The binder covers a largely hydrophobic patch on an Alteromonadales transcriptional regulator, an HTH-type FeoC domain-containing protein. The patch brings together the target's N-terminus, a short loop and one face of the helix that follows that loop. The binder is a nanobody, numbered sequentially along its chain rather than by an antibody scheme. All structures and binding changes here are predicted and scored by computer, with nothing measured at the bench.

Target sequence: MILKALSDYIQTQQRVEEKDLLKHFRLKQSGLAPMIEILIAHGHIQKTINNRGENLPAQVFYSWKEVKVIPMTAVI

Starting nanobody: EVQLVESGGGLVQPGRSLTLSCAASGFTSSISWRGWYRQAPGKQRELVAAIVEDLTYYADSVKGRFTISRDNAKNSIYLQMNSLRPEDTALYYCAAFDLDEDDMYWGQGTQVTVSS

At the start, the binder's Trp33 in CDR1 and framework Leu47 lie against the helix around target Pro34. CDR2 stretches from target Met1 and Leu3 across to Glu37 and Ile38, while CDR3 meets target Ile2, Leu27, Lys28 and Gly31. Each design is made from the current lead, initially this nanobody, and compared with it.

## Design 1: positions 53, 55 and 57

E53D+L55R+Y57N reduces predicted binding. In the lead's CDR2, Glu53 hydrogen-bonds to the backbone of target Ile2 and Leu3, while binder Leu55 and Tyr57 cover target Ile38. The variant has no reliable pose. Polar replacements may suit that hydrophobic side chain poorly, but the edits cannot be judged separately.

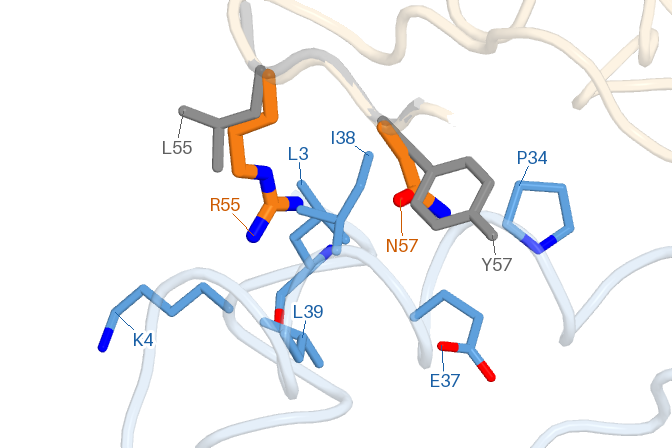
Y57N and L55R, laid onto the lead's pose near target Glu37 and Ile38, with old side chains gray, new ones orange and target residues blue. In every panel, a dashed line is a polar contact in that particular model; the discussion ignores those that don't recur across predictions.

## Design 2: position 99

With L99I, predicted binding is essentially unchanged. Leu99 in CDR3 rests against target Ile2, and isoleucine keeps that contact while also reaching target Leu27. Either hydrophobic shape seems to fit, and the current lead keeps leucine.

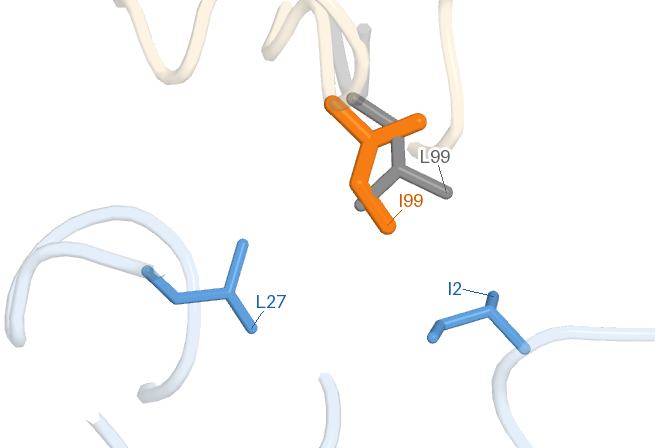
L99I beside target Ile2 and Leu27.

## Design 3: positions 33, 55 and 57

W33P+L55I+Y57H is a poorer predicted binder. The lead's Trp33 lies across target Gly31, Pro34 and Met35 and hydrogen-bonds to the Gly31 backbone. Proline has neither the broad ring nor the donor, a plausible cause. However, the variant cannot be placed with confidence, and the edits facing target Ile38 may contribute.

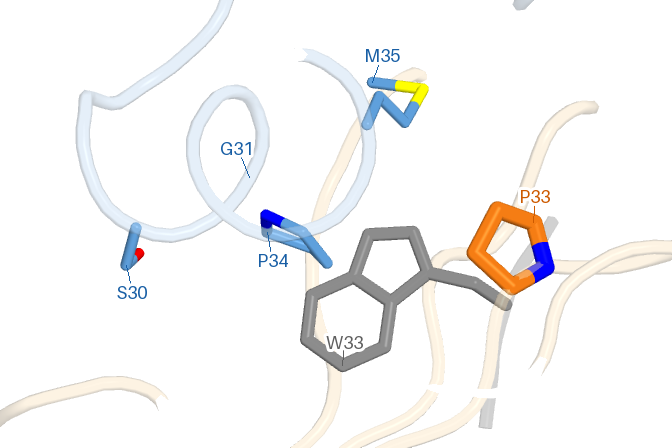
W33P with target Ser30, Gly31, Pro34 and Met35.

## Design 4: position 52

Computed binding goes down with V52I. Val52 in CDR2 nestles among target Leu3, Pro34, Met35 and Ile38. No dependable pose emerges for isoleucine, so it is only an inference that this hydrophobic niche lacks room for an extra carbon.

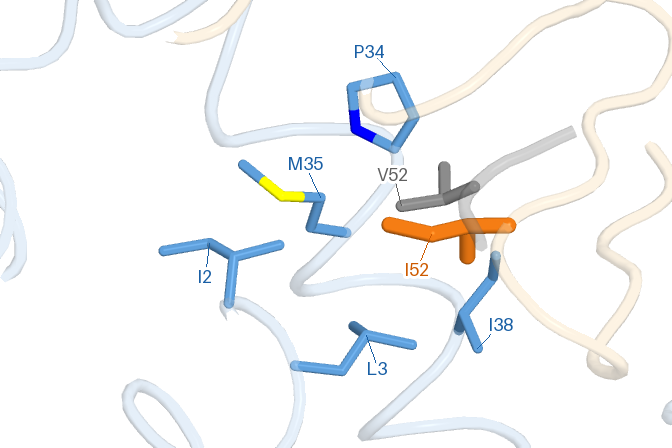
V52I among target Leu3, Pro34, Met35 and Ile38.

## Design 5: positions 33, 53 and 102

W33Y+E53V+D102I is inferior by the score. Each original residue hydrogen-bonds to the target backbone: binder Trp33 at Gly31, Glu53 at Ile2 and Leu3, and Asp102 at Lys28. Valine and isoleucine side chains cannot form such bonds, and tyrosine holds its donor elsewhere than tryptophan does. With the pose uncertain, no single edit can be blamed.

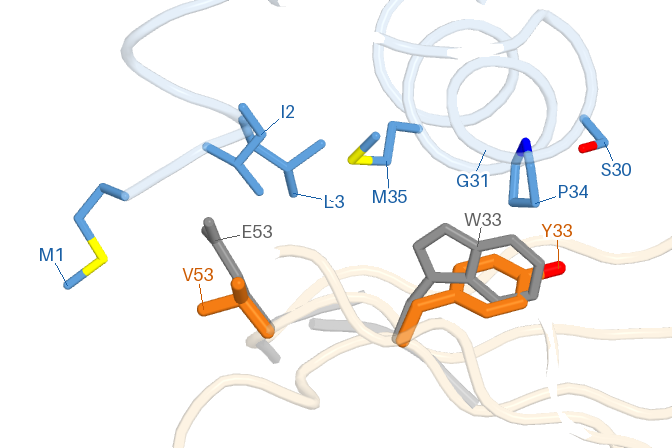
W33Y and E53V, overlaid on the lead's pose, with target Met1 to Leu3, Gly31, Pro34 and Met35.

## Design 6: position 53

The modelled interface deteriorates with E53R. The binder's Glu53 sits against target Met1 and Leu3, where a helix begins, whereas the arginine variant finds no convincing placement. Exposed backbone NH groups at a helix start generally suit negative charge, so a long, positive side chain may be unwelcome here.

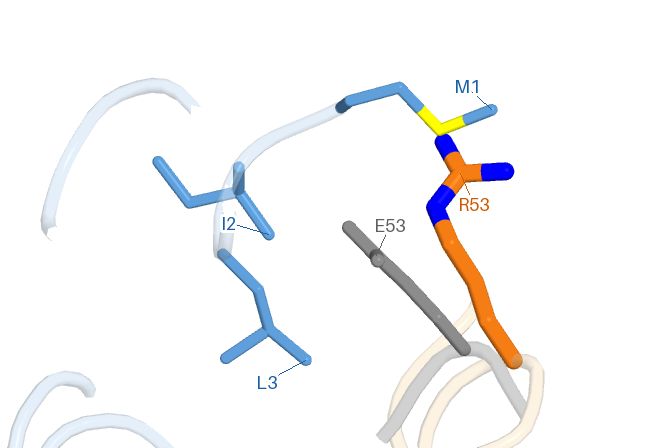
E53R, superimposed on the lead's pose, next to target Met1, Ile2 and Leu3.

## Design 7: position 55

L55V leaves computed binding about level. Leu55 in CDR2 leans on target Ile38, and valine touches both Ile38 and target Leu3. A smaller hydrophobic residue appears sufficient but offers no advantage, so the edit is not carried forward.

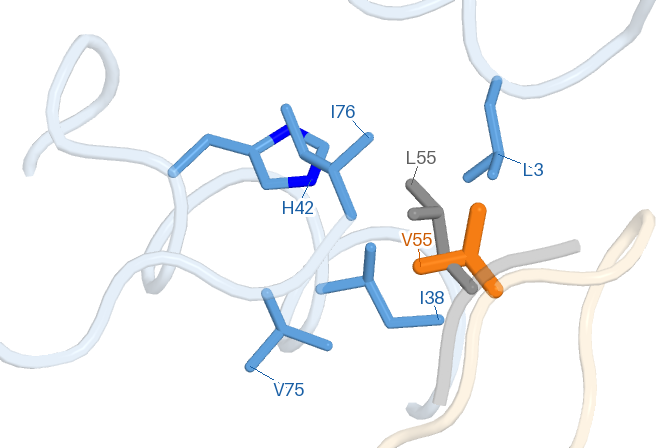
L55V near target Leu3, Ile38 and His42.

## Design 8: position 102

D102N improves predicted binding. Asp102 in CDR3 lies along target Leu27 and Lys28 and hydrogen-bonds to the Lys28 backbone. Asparagine preserves these contacts and adds a bond to the backbone of target Arg26, while the binder's neighbouring Asp103 gains a salt bridge with target Lys28.

An amide can donate hydrogen bonds as well as accept them, which may suit the loop's backbone carbonyls better than a carboxylate does. This design becomes the current lead.

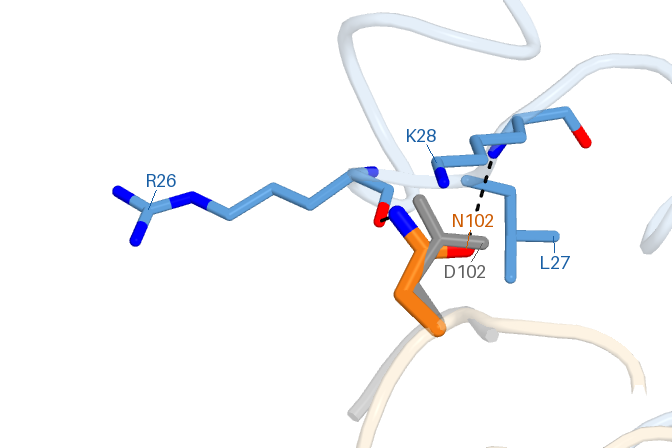
D102N alongside target Arg26, Leu27 and Lys28.

## Design 9: position 53

E53M is roughly equal to the current lead by the score. Methionine only grazes target Met1, giving up glutamate's hydrogen bonds to target Ile2 and Leu3, and binder Asn102 no longer packs against target Lys28. The contacts do not explain why these losses cost so little. Glutamate's bonds appear dispensable, suggesting that arginine in design 6 brings a penalty of its own. Glu53 stays.

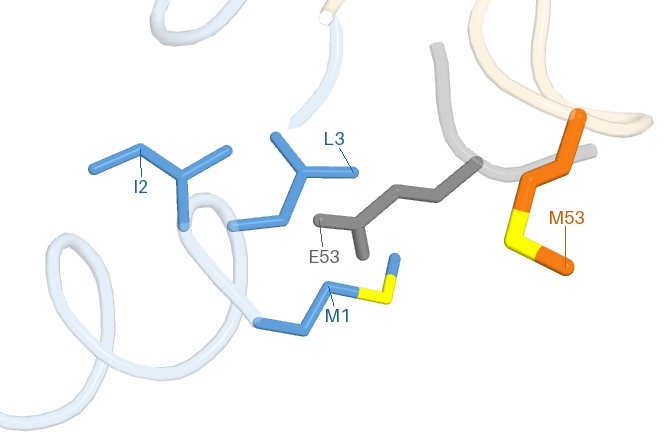
E53M with target Met1, Ile2 and Leu3.

## Design 10: position 52

Predicted binding is reduced by V52T. Threonine has nearly the shape of valine but would bring a hydroxyl among target Leu3, Pro34, Met35 and Ile38, and the variant has no trustworthy pose. Together with V52I, this suggests that the site is sensitive to both size and polarity.

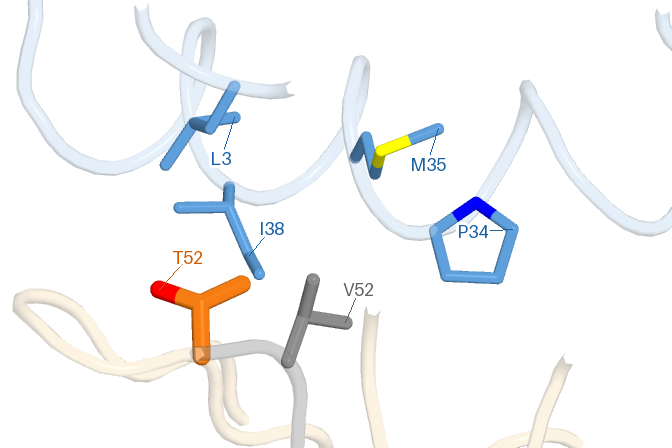
V52T surrounded by target Leu3, Pro34, Met35 and Ile38.

## Design 11: positions 53, 97 and 104

E53Y+F97T+M104N is a far poorer predicted binder. In the lead's CDR3, Phe97 covers target Leu27 and Gly31, and Met104 brushes target Ser30. Smaller polar residues may leave that surface uncovered, while tyrosine adds bulk by the target's N-terminus. The variant's placement is unresolved, as is each edit's share of the loss.

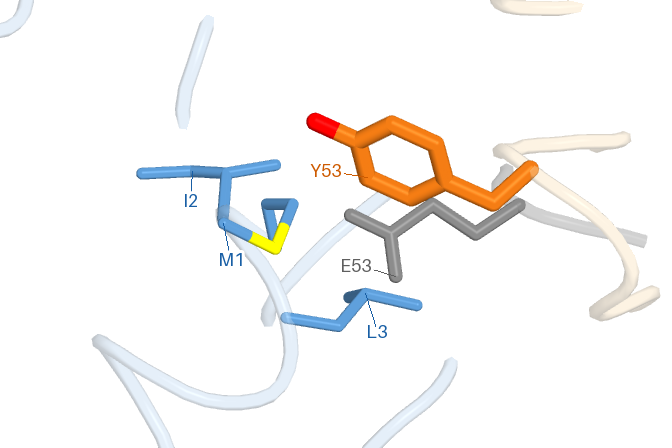
E53Y, laid onto the lead's pose, beside target Met1, Ile2 and Leu3.

## Design 12: position 97

Computed binding goes up with F97L. Leucine keeps phenylalanine's contact with target Leu27 and trades target Gly31 for Met35. The binder's framework also engages further: Tyr37 packs against target Ser30 and hydrogen-bonds to its backbone, and Leu47 reaches target Ala33. Meanwhile, binder Asn102 loses its backbone bonds to target Arg26 and Lys28 and its contact with Leu27.

The smaller side chain may let the nanobody settle toward the helix at the loop's expense. F97L joins D102N in the current lead.

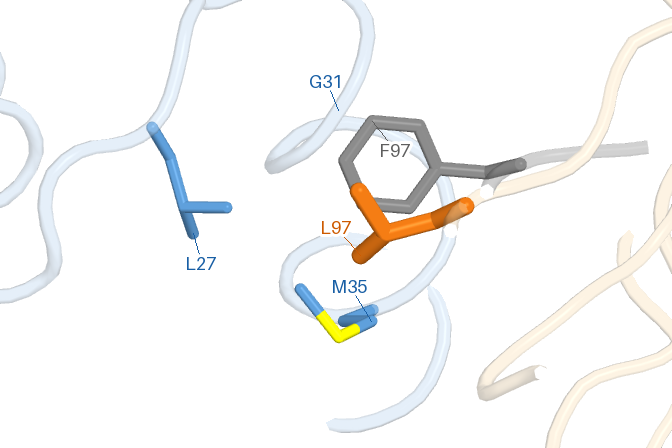
F97L with target Leu27, Gly31 and Met35.

## Design 13: position 31

With I31N, the modelled interface deteriorates sharply. Ile31 in CDR1 has no consistent contact with the target, and the variant yields no reliable pose, so the contacts do not explain the result. An indirect effect on the loop carrying binder Trp33 is possible, at least in this sequence background.

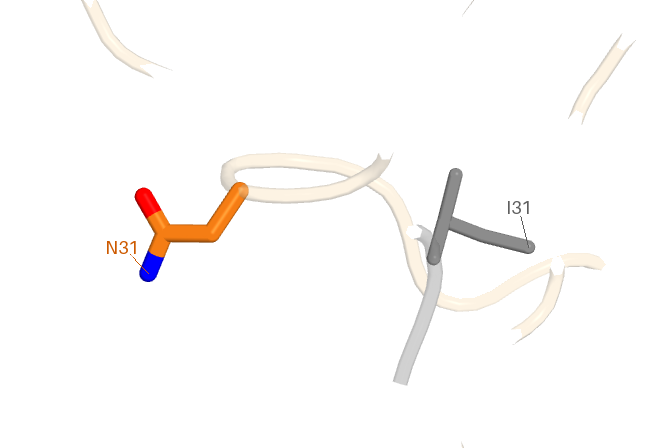
I31N, overlaid on the lead's pose, with no target residue close enough to draw.

## Design 14: positions 29, 102 and 104

S29Y+N102D+M104L is markedly inferior by the score. In the current lead, Ser29 makes no lasting target contact, Asn102 just skims target Phe25 and Arg26, and Met104 rests on target Ser30 and Gly31. Undoing the edit from design 8 may matter, as may putting branched leucine against the helix. Without a credible pose or separate variants, the cause remains open.

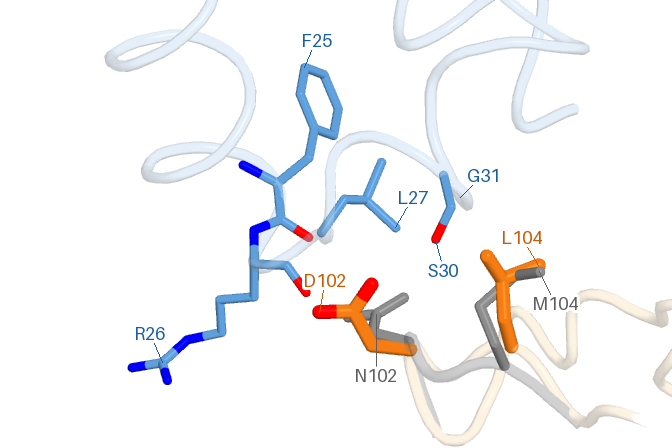
N102D and M104L, superimposed on the lead's pose, near target Phe25, Arg26, Ser30 and Gly31.

## Design 15: positions 31, 97 and 104

I31N+L97Y+M104F is a better predicted binder. The binder's Tyr97 retains target Leu27, exchanges Met35 for Gly31 and adds a hydrogen bond to the target's Lys28 backbone. Binder Phe104 lies on target Ser30, where methionine also reaches Gly31, and binder Asn31 makes no consistent contact. In CDR2, Val52, Leu55 and Tyr57 pick up target Met35, His42 and Pro34, respectively, while the framework contacts gained in design 12 disappear.

Tyrosine plausibly helps by combining ring packing with a polar link to the loop, though no variant isolates it. I31N, very costly alone, is tolerated in this company for reasons the contacts do not reveal. All three edits pass into the current lead.

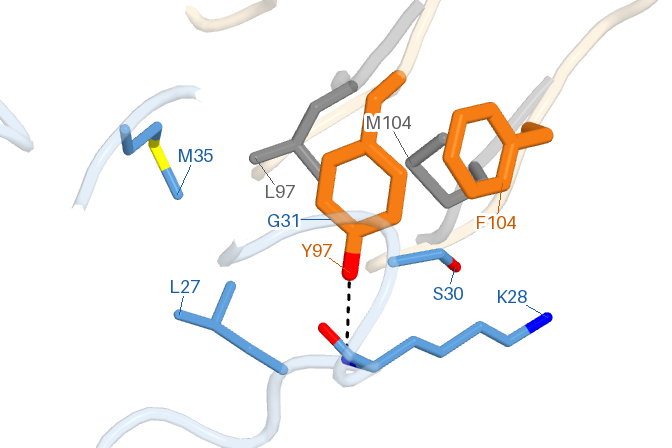
L97Y and M104F with target Leu27, Lys28, Ser30, Gly31 and Met35.

## Design 16: position 97

Y97D greatly reduces predicted binding. It removes the binder ring that covers target Leu27 and Gly31, and aspartate is probably too short, and the wrong kind of partner, to keep the bond to the target's Lys28 backbone. No firm pose is found, but a charge against this nonpolar surface is a likely liability. Tyr97 stays.

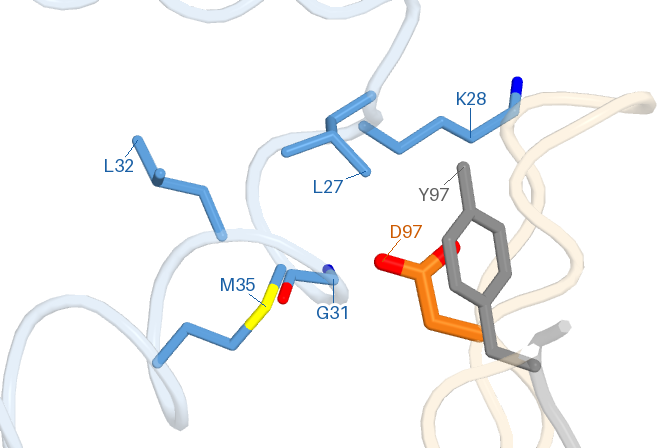
Y97D near target Leu27, Lys28, Gly31 and Met35.

## The final lead

The best of the series is design 15, which differs from the start by I31N+F97Y+D102N+M104F. It is a far better predicted binder than the starting nanobody, and its interface is modelled with confidence.

Final sequence: EVQLVESGGGLVQPGRSLTLSCAASGFTSSNSWRGWYRQAPGKQRELVAAIVEDLTYYADSVKGRFTISRDNAKNSIYLQMNSLRPEDTALYYCAAYDLDENDFYWGQGTQVTVSS

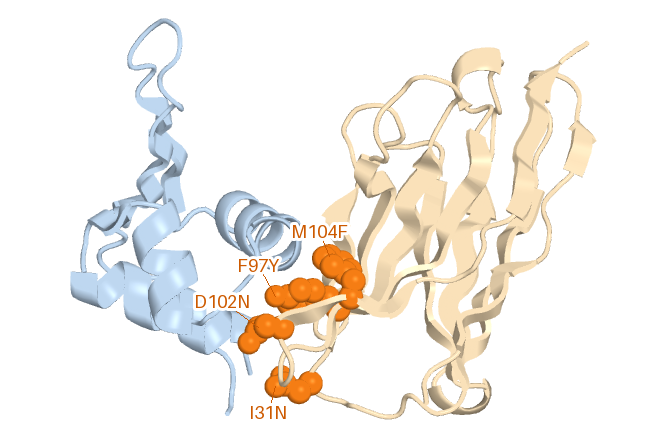
The whole final complex, with the target pale blue, the binder pale orange and side chains that differ from the start as orange spheres.

## What this target wants

The predictions favor close hydrophobic cover of the target helix from Gly31 to Ile38. Binder Trp33 supplies a broad ring and a backbone hydrogen bond, Val52 fills a niche that seems to need a small nonpolar residue, and Leu47, Ala50, Leu55 and Tyr57 extend the cover. Trp33 and Tyr57 are edited only in combinations, so their importance rests mainly on their contacts. Binder position 55 also accepts valine, 99 isoleucine, and 53 methionine.

Along the target's Arg26 to Lys28 loop, the predictions favor neutral side chains that can bond to backbone, notably binder Asn102, with Asp103 nearby to pair with target Lys28. Binder position 97 does best with a substantial hydrophobic surface against target Leu27: leucine, or tyrosine in the company of Phe104 and Asn31.

The predictions argue against isoleucine or threonine at binder position 52, arginine at 53, aspartate at 97, and I31N without its accompanying edits.